# Design review: a minibinder for a Paraburkholderia IS4 family transposase

The starting design was an 87-residue helical minibinder set against an IS4 family transposase from Paraburkholderia, possibly a single domain of that protein.

Target sequence: SWRIFWLTMISRCAPQAPAEAAFTSTEMDLLERLVPDLPAAAQAPPLLRNLIKVARLGGYLARASDAPPGNTVTWRGMQRLTDIQLGYELALNRSG

Starting binder sequence: SPLSKLVSEEDKEKLRKYYEEFREAVKKGNLKKILEVMVKAAKDSSPIVAKLIRRIFLYALFNADSLEDFIKKLSEAFGFLISLIDQ

Every structure and binding outcome here came from computation rather than experiment.

The binder's third helix laid Lys32, Leu35, Val39 and Lys43 along the target stretch from Gln16 to Ala21. On its fourth helix, Arg54 hydrogen-bonded to the backbone of target Glu20, Arg55 formed a salt bridge with target Glu27, and Phe57, Leu58, Leu61 and Phe62 covered a largely hydrophobic surface. Binder Phe70, on the fifth helix, rested on target Met9.

All substitutions were made in the binder. Each round started from the parent, meaning the best design up to that point, and was compared with it.

## Round 1

With isoleucine in place of Leu58 and phenylalanine in place of Tyr59, predicted binding was reduced. Leu58 had packed against target Ala22 and Met78, whereas Tyr59 had no steady contact. The variant could not be placed reliably on the target. Isoleucine branches close to the backbone and may have fitted the leucine site poorly.

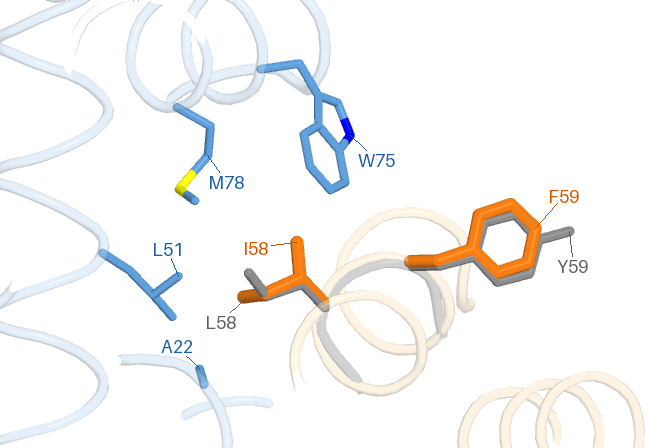
Ile58 and Phe59 overlaid on the parent's pose near target Ala22, Trp75 and Met78, with old side chains gray, new ones orange and target residues blue. In every panel, a dashed line is a polar contact in that particular model; a bond that most other predictions lack is treated as absent in the text.

## Round 2

The binder carrying asparagine in place of Lys51 and tyrosine in place of Arg54 underperformed the parent in predicted binding. Lys51 had no regular partner, but Arg54 had lain along target Ala21 to Thr24 while bonding to the Glu20 backbone. No dependable pose emerged, perhaps because a rigid ring could not reproduce arginine's flexible reach.

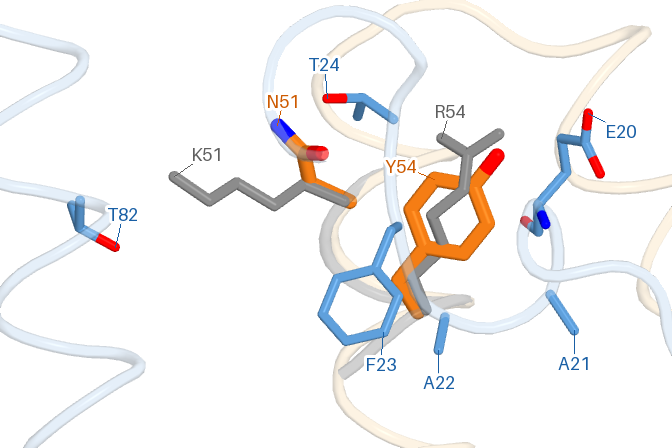
Tyr54 and Asn51 overlaid on the parent's pose, with target Glu20 to Thr24.

## Round 3

The computed call for arginine in place of Phe62 and leucine in place of Ala64 was a loss. Phe62 had nestled among target Trp6, Leu51, Thr74 and Trp75, while Ala64 sat in a loop without steady contact. The binding mode became uncertain, plausibly because burying a charge in that mostly nonpolar pocket was costly.

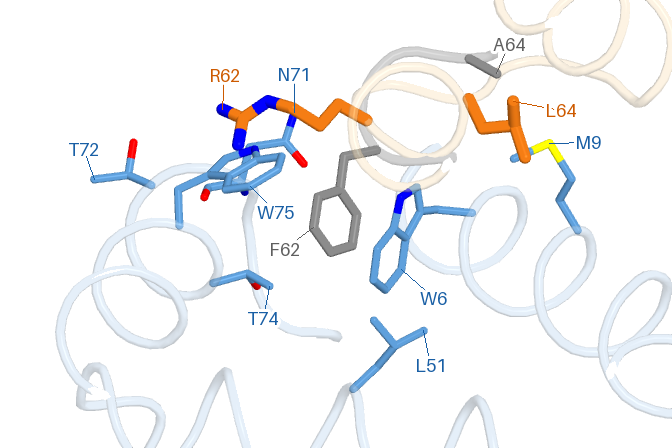
Arg62 and Leu64 overlaid on the parent's pose, with target Trp6, Leu51, Thr74 and Trp75.

## Round 4

The predicted effect of serine in place of Lys51 and alanine in place of Leu67 was detrimental. Lys51 had no stable contact, and Leu67, on the fifth helix, only grazed target Met9 and Arg12. Such sparse contacts did not explain why the variant lacked a reliable pose.

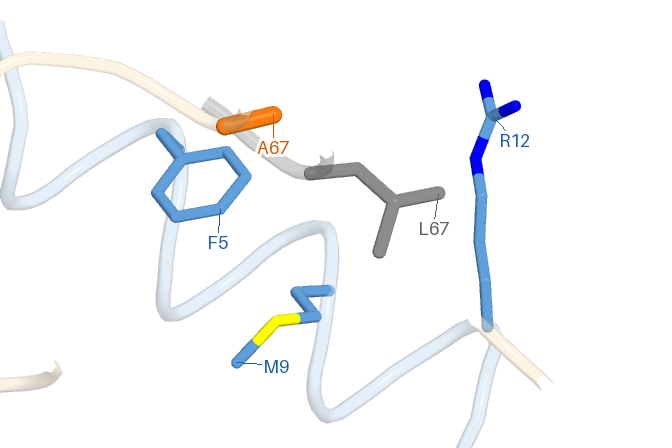
Ala67 with target Phe5, Met9 and Arg12.

## Round 5

Valine in place of Leu58, with isoleucine in place of both Phe62 and Leu67, weakened modelled binding relative to the parent. No convincing complex formed. Smaller, branched side chains may have loosened the packing on target Met78 and Trp75, though the three substitutions could not be separated.

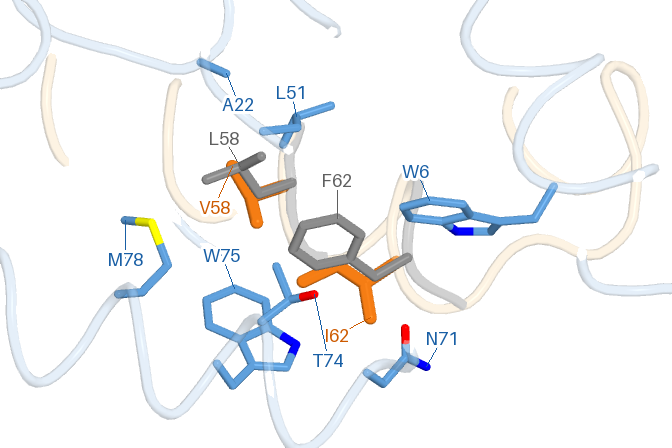
Ile62 and Val58 overlaid on the parent's pose, with target Trp6, Ala22, Trp75 and Met78.

## Round 6

Carrying asparagine in place of Lys32 and leucine in place of Phe62, the binder was predicted to bind far better than the parent. Asn32 still packed on target Gln16 and hydrogen-bonded to it, where Lys32 had made a backbone bond. Leu62 kept target Trp6, Thr74 and Trp75 but gave up Leu51 and the backbone bond to Asn71, which now bonded to binder Asn63.

The smaller leucine may have let the helix settle more comfortably, but neither substitution was tested alone. Both were carried forward.

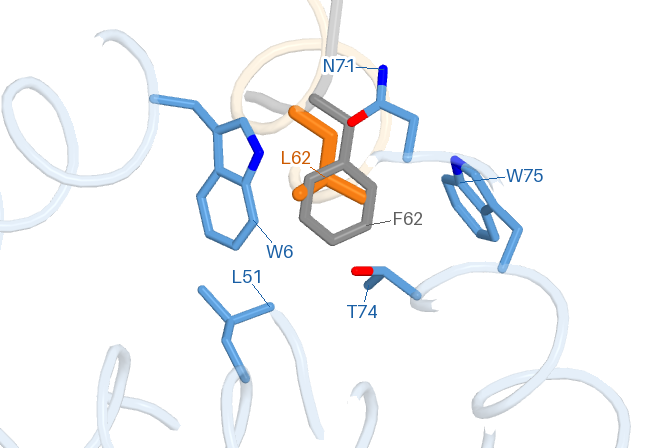
Leu62 with target Trp6, Leu51, Asn71, Thr74 and Trp75.

## Round 7

With tyrosine in place of Phe57 and proline in place of Asp65, expected binding was sharply reduced. Phe57 had rested on target Ala21 and Ala22, and Asp65 had only brushed target Phe5. The pose became unreliable. A hydroxyl may have been unwelcome against the alanines, or proline may have distorted the binder's loop.

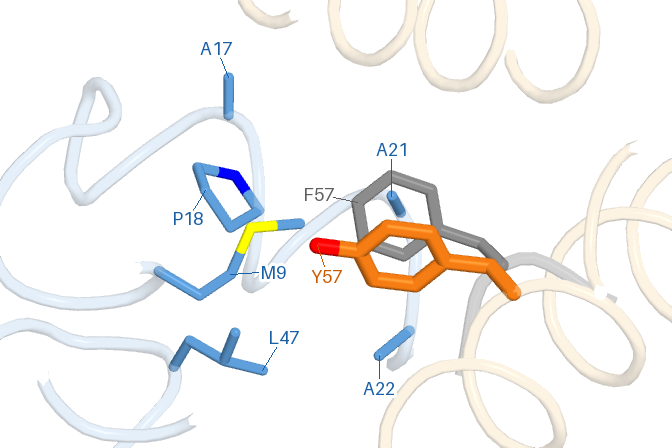
Tyr57 with target Ala17, Pro18, Ala21, Ala22 and Leu47.

## Round 8

The variant with glutamate in place of Arg54 and arginine in place of Leu62 fell far short of the parent in predicted binding, and had no trustworthy pose. Glutamate could not donate Arg54's hydrogen bond to the target Glu20 backbone and brought negative charge near an acidic region. Arginine again placed a charge by target Trp6 and Trp75. Either could have been responsible.

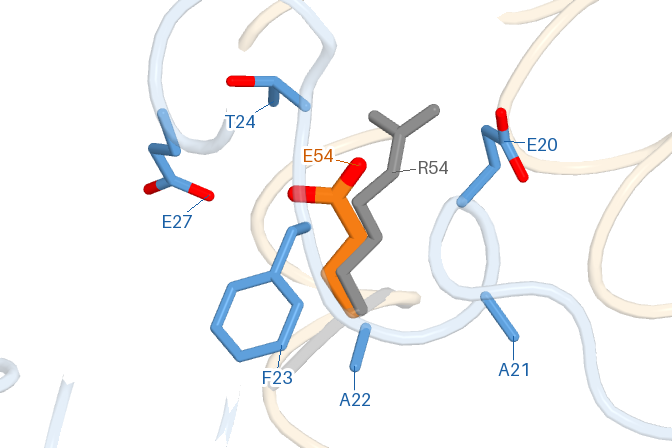
Glu54 overlaid on the parent's pose, with target Glu20 to Thr24 and Glu27.

## Round 9

The computed call for leucine in place of both Val39 and Phe57 was a large loss. The original residues had shared target Ala21, with Val39 also on Pro18 and Phe57 on Ala22. The variant found no clear docking position, suggesting that shape mattered here as well as hydrophobicity.

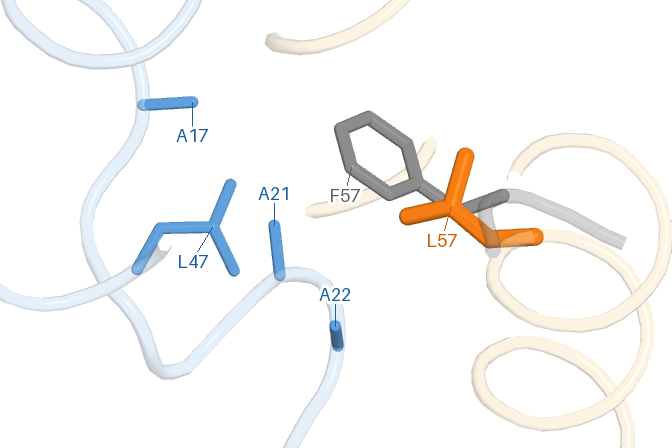
Leu57 with target Ala17, Ala21, Ala22 and Leu47.

## Round 10

The modelled effect of glutamine in place of Leu31 and alanine in place of Lys51 was detrimental. Position 31, on the third helix, had no steady contact before or after, and Ala51 lost only a glancing contact with target Glu27. The contacts explained little, although every variant replacing Lys51 had fared worse.

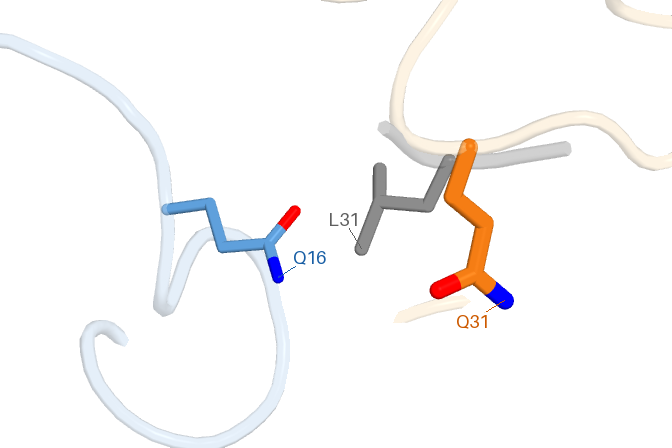
Gln31 with target Gln16.

## Round 11

Phenylalanine in place of Tyr59 and valine in place of Leu62 left predicted binding essentially unchanged. Position 59 still skimmed target Trp75. Val62 exchanged target Trp6, Thr74 and Trp75 for Gly70 and Asn71, while binder Leu67 gained packing on target Arg12. These shifts may have offset one another, and the parent was retained.

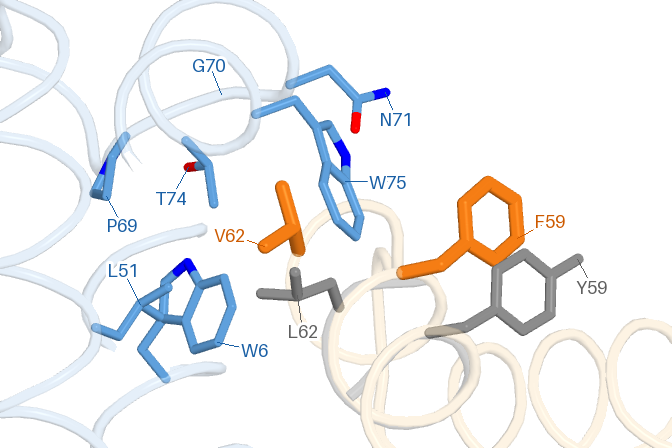
Val62 and Phe59 with target Trp6, Gly70, Asn71, Thr74 and Trp75.

## Round 12

Carrying arginine in place of Leu6, aspartate in place of Arg55 and tryptophan in place of Tyr59, the binder was predicted to bind far better than the parent. Position 6, on the first helix, still had no steady target contact. Asp55 kept the packing on target Trp75 but lost the salt bridge with Glu27, and Trp59 lightly touched target Asn71 as well as Trp75.

These contacts did not account for so large a gain, though the salt bridge was evidently dispensable in this combination. All three substitutions were carried forward.

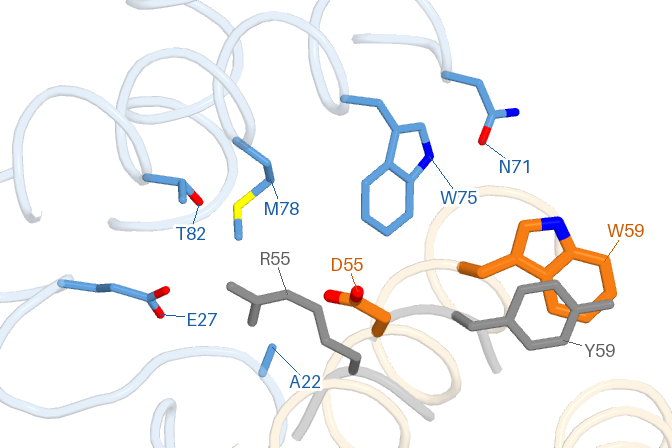
Asp55 and Trp59 with target Glu27, Asn71, Trp75 and Met78.

## Round 13

With threonine in place of both Leu67 and Ser75, binding was expected to be maintained. Leu67 had grazed target Met9, whereas Thr67 hydrogen-bonded to the backbone of target Arg12 and Cys13 and packed on Cys13. Binder position 75 made no steady contact either way. Asn32 lost its packing on target Gln16, possibly cancelling the benefit, and the parent stayed.

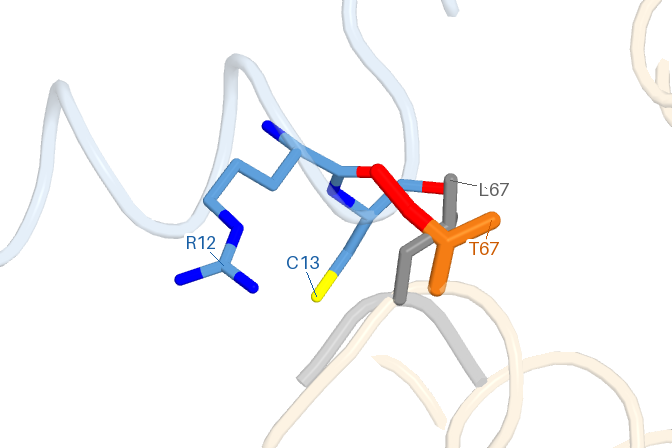
Thr67 with target Arg12 and Cys13.

## Round 14

The binder carrying tyrosine in place of Asn32 and phenylalanine in place of Leu62 greatly underperformed the parent in predicted binding. Asn32 had lain against target Gln16, and Leu62 against Leu51, Thr74 and Trp75. No reliable pose remained. The rings may have crowded these sites, although phenylalanine had fitted position 62 in the starting design.

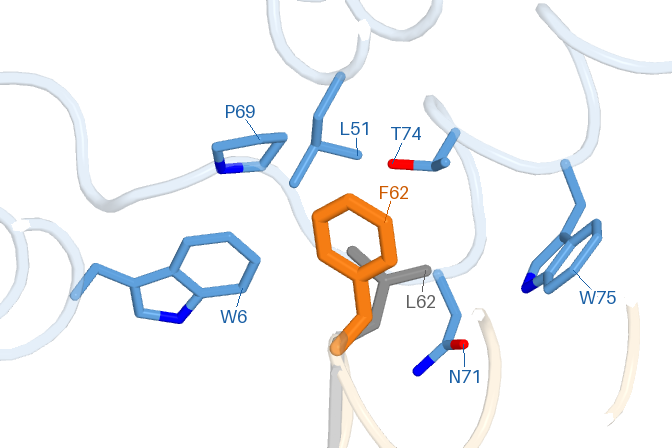
Phe62 overlaid on the parent's pose, with target Trp6, Leu51, Thr74 and Trp75.

## Round 15

The computed call for tyrosine in place of Arg54 and alanine in place of Leu62 was a heavy loss, with the placement unresolved. Tyrosine again displaced the arginine that bonded to the target Glu20 backbone, and alanine probably left a gap beside target Thr74 and Trp75.

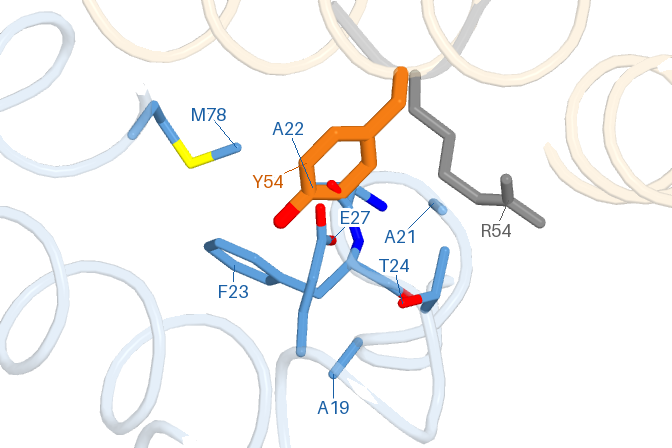
Tyr54 overlaid on the parent's pose, with target Ala21 to Thr24 and Glu27.

## Round 16

The predicted effect of glycine in place of Arg54 and tryptophan in place of Phe57 was strongly detrimental. The variant had no credible pose. Glycine removed the side chain lying along target Ala22 to Thr24 and may have destabilized the helix, while tryptophan may have been too bulky against target Ala21.

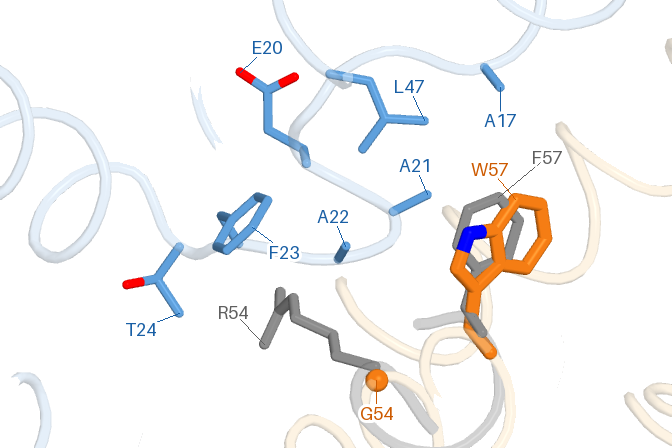
Gly54 and Trp57 overlaid on the parent's pose, with target Glu20 to Thr24 and Leu47.

## Round 17

Phenylalanine in place of Leu61, glutamine in place of Leu62 and lysine in place of Ala64 greatly weakened modelled binding. Leu61 had packed on target Met9 and Leu47, Leu62 had occupied the Trp75 pocket, and Ala64 had brushed target Phe5. Adding bulk and polarity to this nonpolar patch plausibly explained why no dependable pose was found.

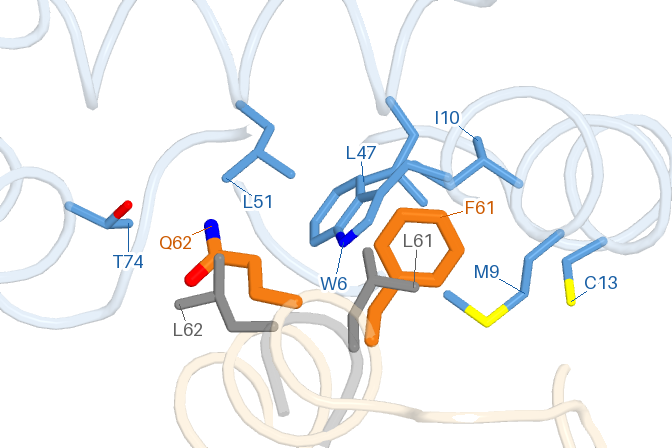
Gln62 and Phe61 overlaid on the parent's pose, with target Trp6, Met9, Leu47, Leu51 and Thr74.

## Round 18

Carrying isoleucine in place of both Leu31 and Leu35, the binder was predicted to bind better than the parent. Ile31 gained a light contact with target Cys13, and Ile35 kept the packing on Gln16 and Ala17. Elsewhere, binder Leu61 reached target Trp6, while Arg54 lost its bond to the target Glu20 backbone. A small repositioning may have improved the hydrophobic fit. Both substitutions were carried forward.

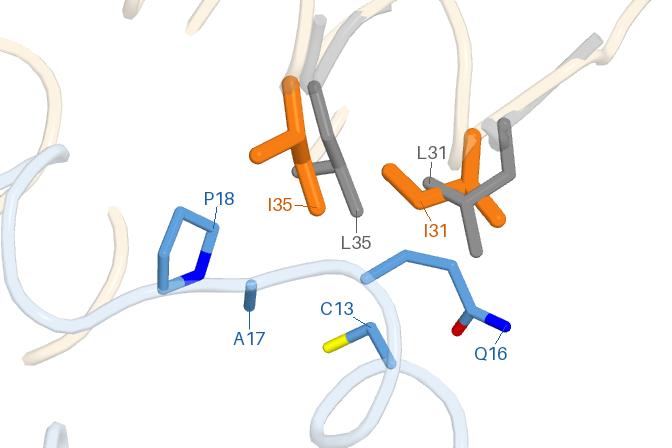
Ile35 and Ile31 with target Cys13, Gln16, Ala17 and Pro18.

## Round 19

With alanine in place of Leu61 and glycine in place of Ala64, predicted binding was greatly reduced. Leu61 had packed on target Trp6, Ile10 and Leu47, but Ala61 merely skimmed Phe5 and Met9. Gly64 kept a faint contact with target Phe5 while losing Met9, and binder Phe57 came away from target Leu47. Emptying the leucine site was the likeliest cause, and the parent was kept.

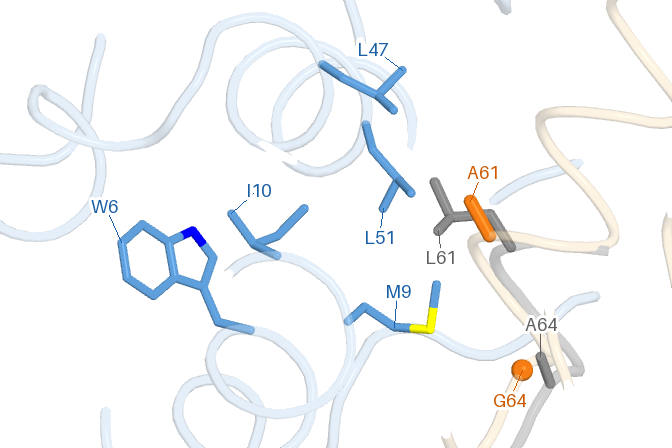
Ala61 and Gly64 with target Trp6, Met9, Ile10 and Leu47.

## The final design and what the target wanted

The best design came from round 18, with Arg6, Ile31, Asn32, Ile35, Asp55, Trp59 and Leu62 as its substitutions. It was predicted to bind far better than the start, and its interface was modelled with confidence.

Final binder sequence: SPLSKRVSEEDKEKLRKYYEEFREAVKKGNINKIIEVMVKAAKDSSPIVAKLIRDIFLWALLNADSLEDFIKKLSEAFGFLISLIDQ

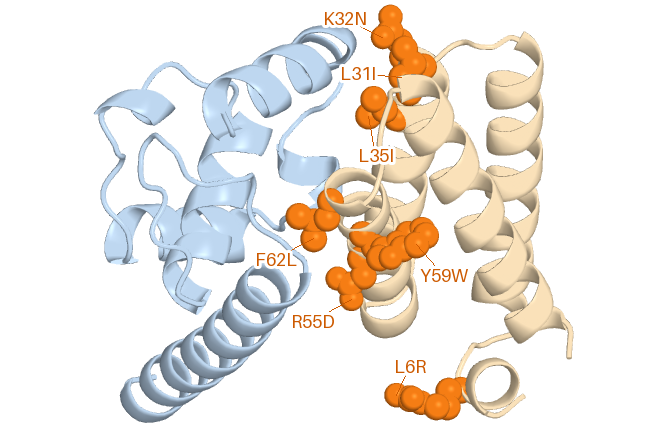
The whole final complex, with the target pale blue, the binder pale orange and side chains that differ from the start as orange spheres.

The predictions favored a closely fitted hydrophobic face on the binder's fourth helix. Phe57 covered target Ala21 and Leu47, Leu58 met Trp75 and Met78, Leu61 lay against Trp6, Ile10 and Leu47, and Leu62 sat on Thr74 and Trp75. Beside them, binder Phe70 covered target Met9.

Around that core, the models favored compact side chains, with Asn32, Ile35 and Val39 following target Gln16 to Ala21. Binder Asn63 supplied a hydrogen bond to target Asn71, and Asp55 packed on Trp75 without the original salt bridge. Arg54 remained along target Ala22 to Thr24, where its long side chain may have mattered more than its hydrogen bond.

Since substitutions always came in groups, the cautions were inferences. The predictions argued against replacing Lys51, Arg54 or Phe57, against isoleucine or valine at 58, and against much larger or smaller residues at 61. At position 62 they tolerated valine and disfavored variants with alanine or a polar or charged side chain, with a medium-sized nonpolar leucine present in the best designs.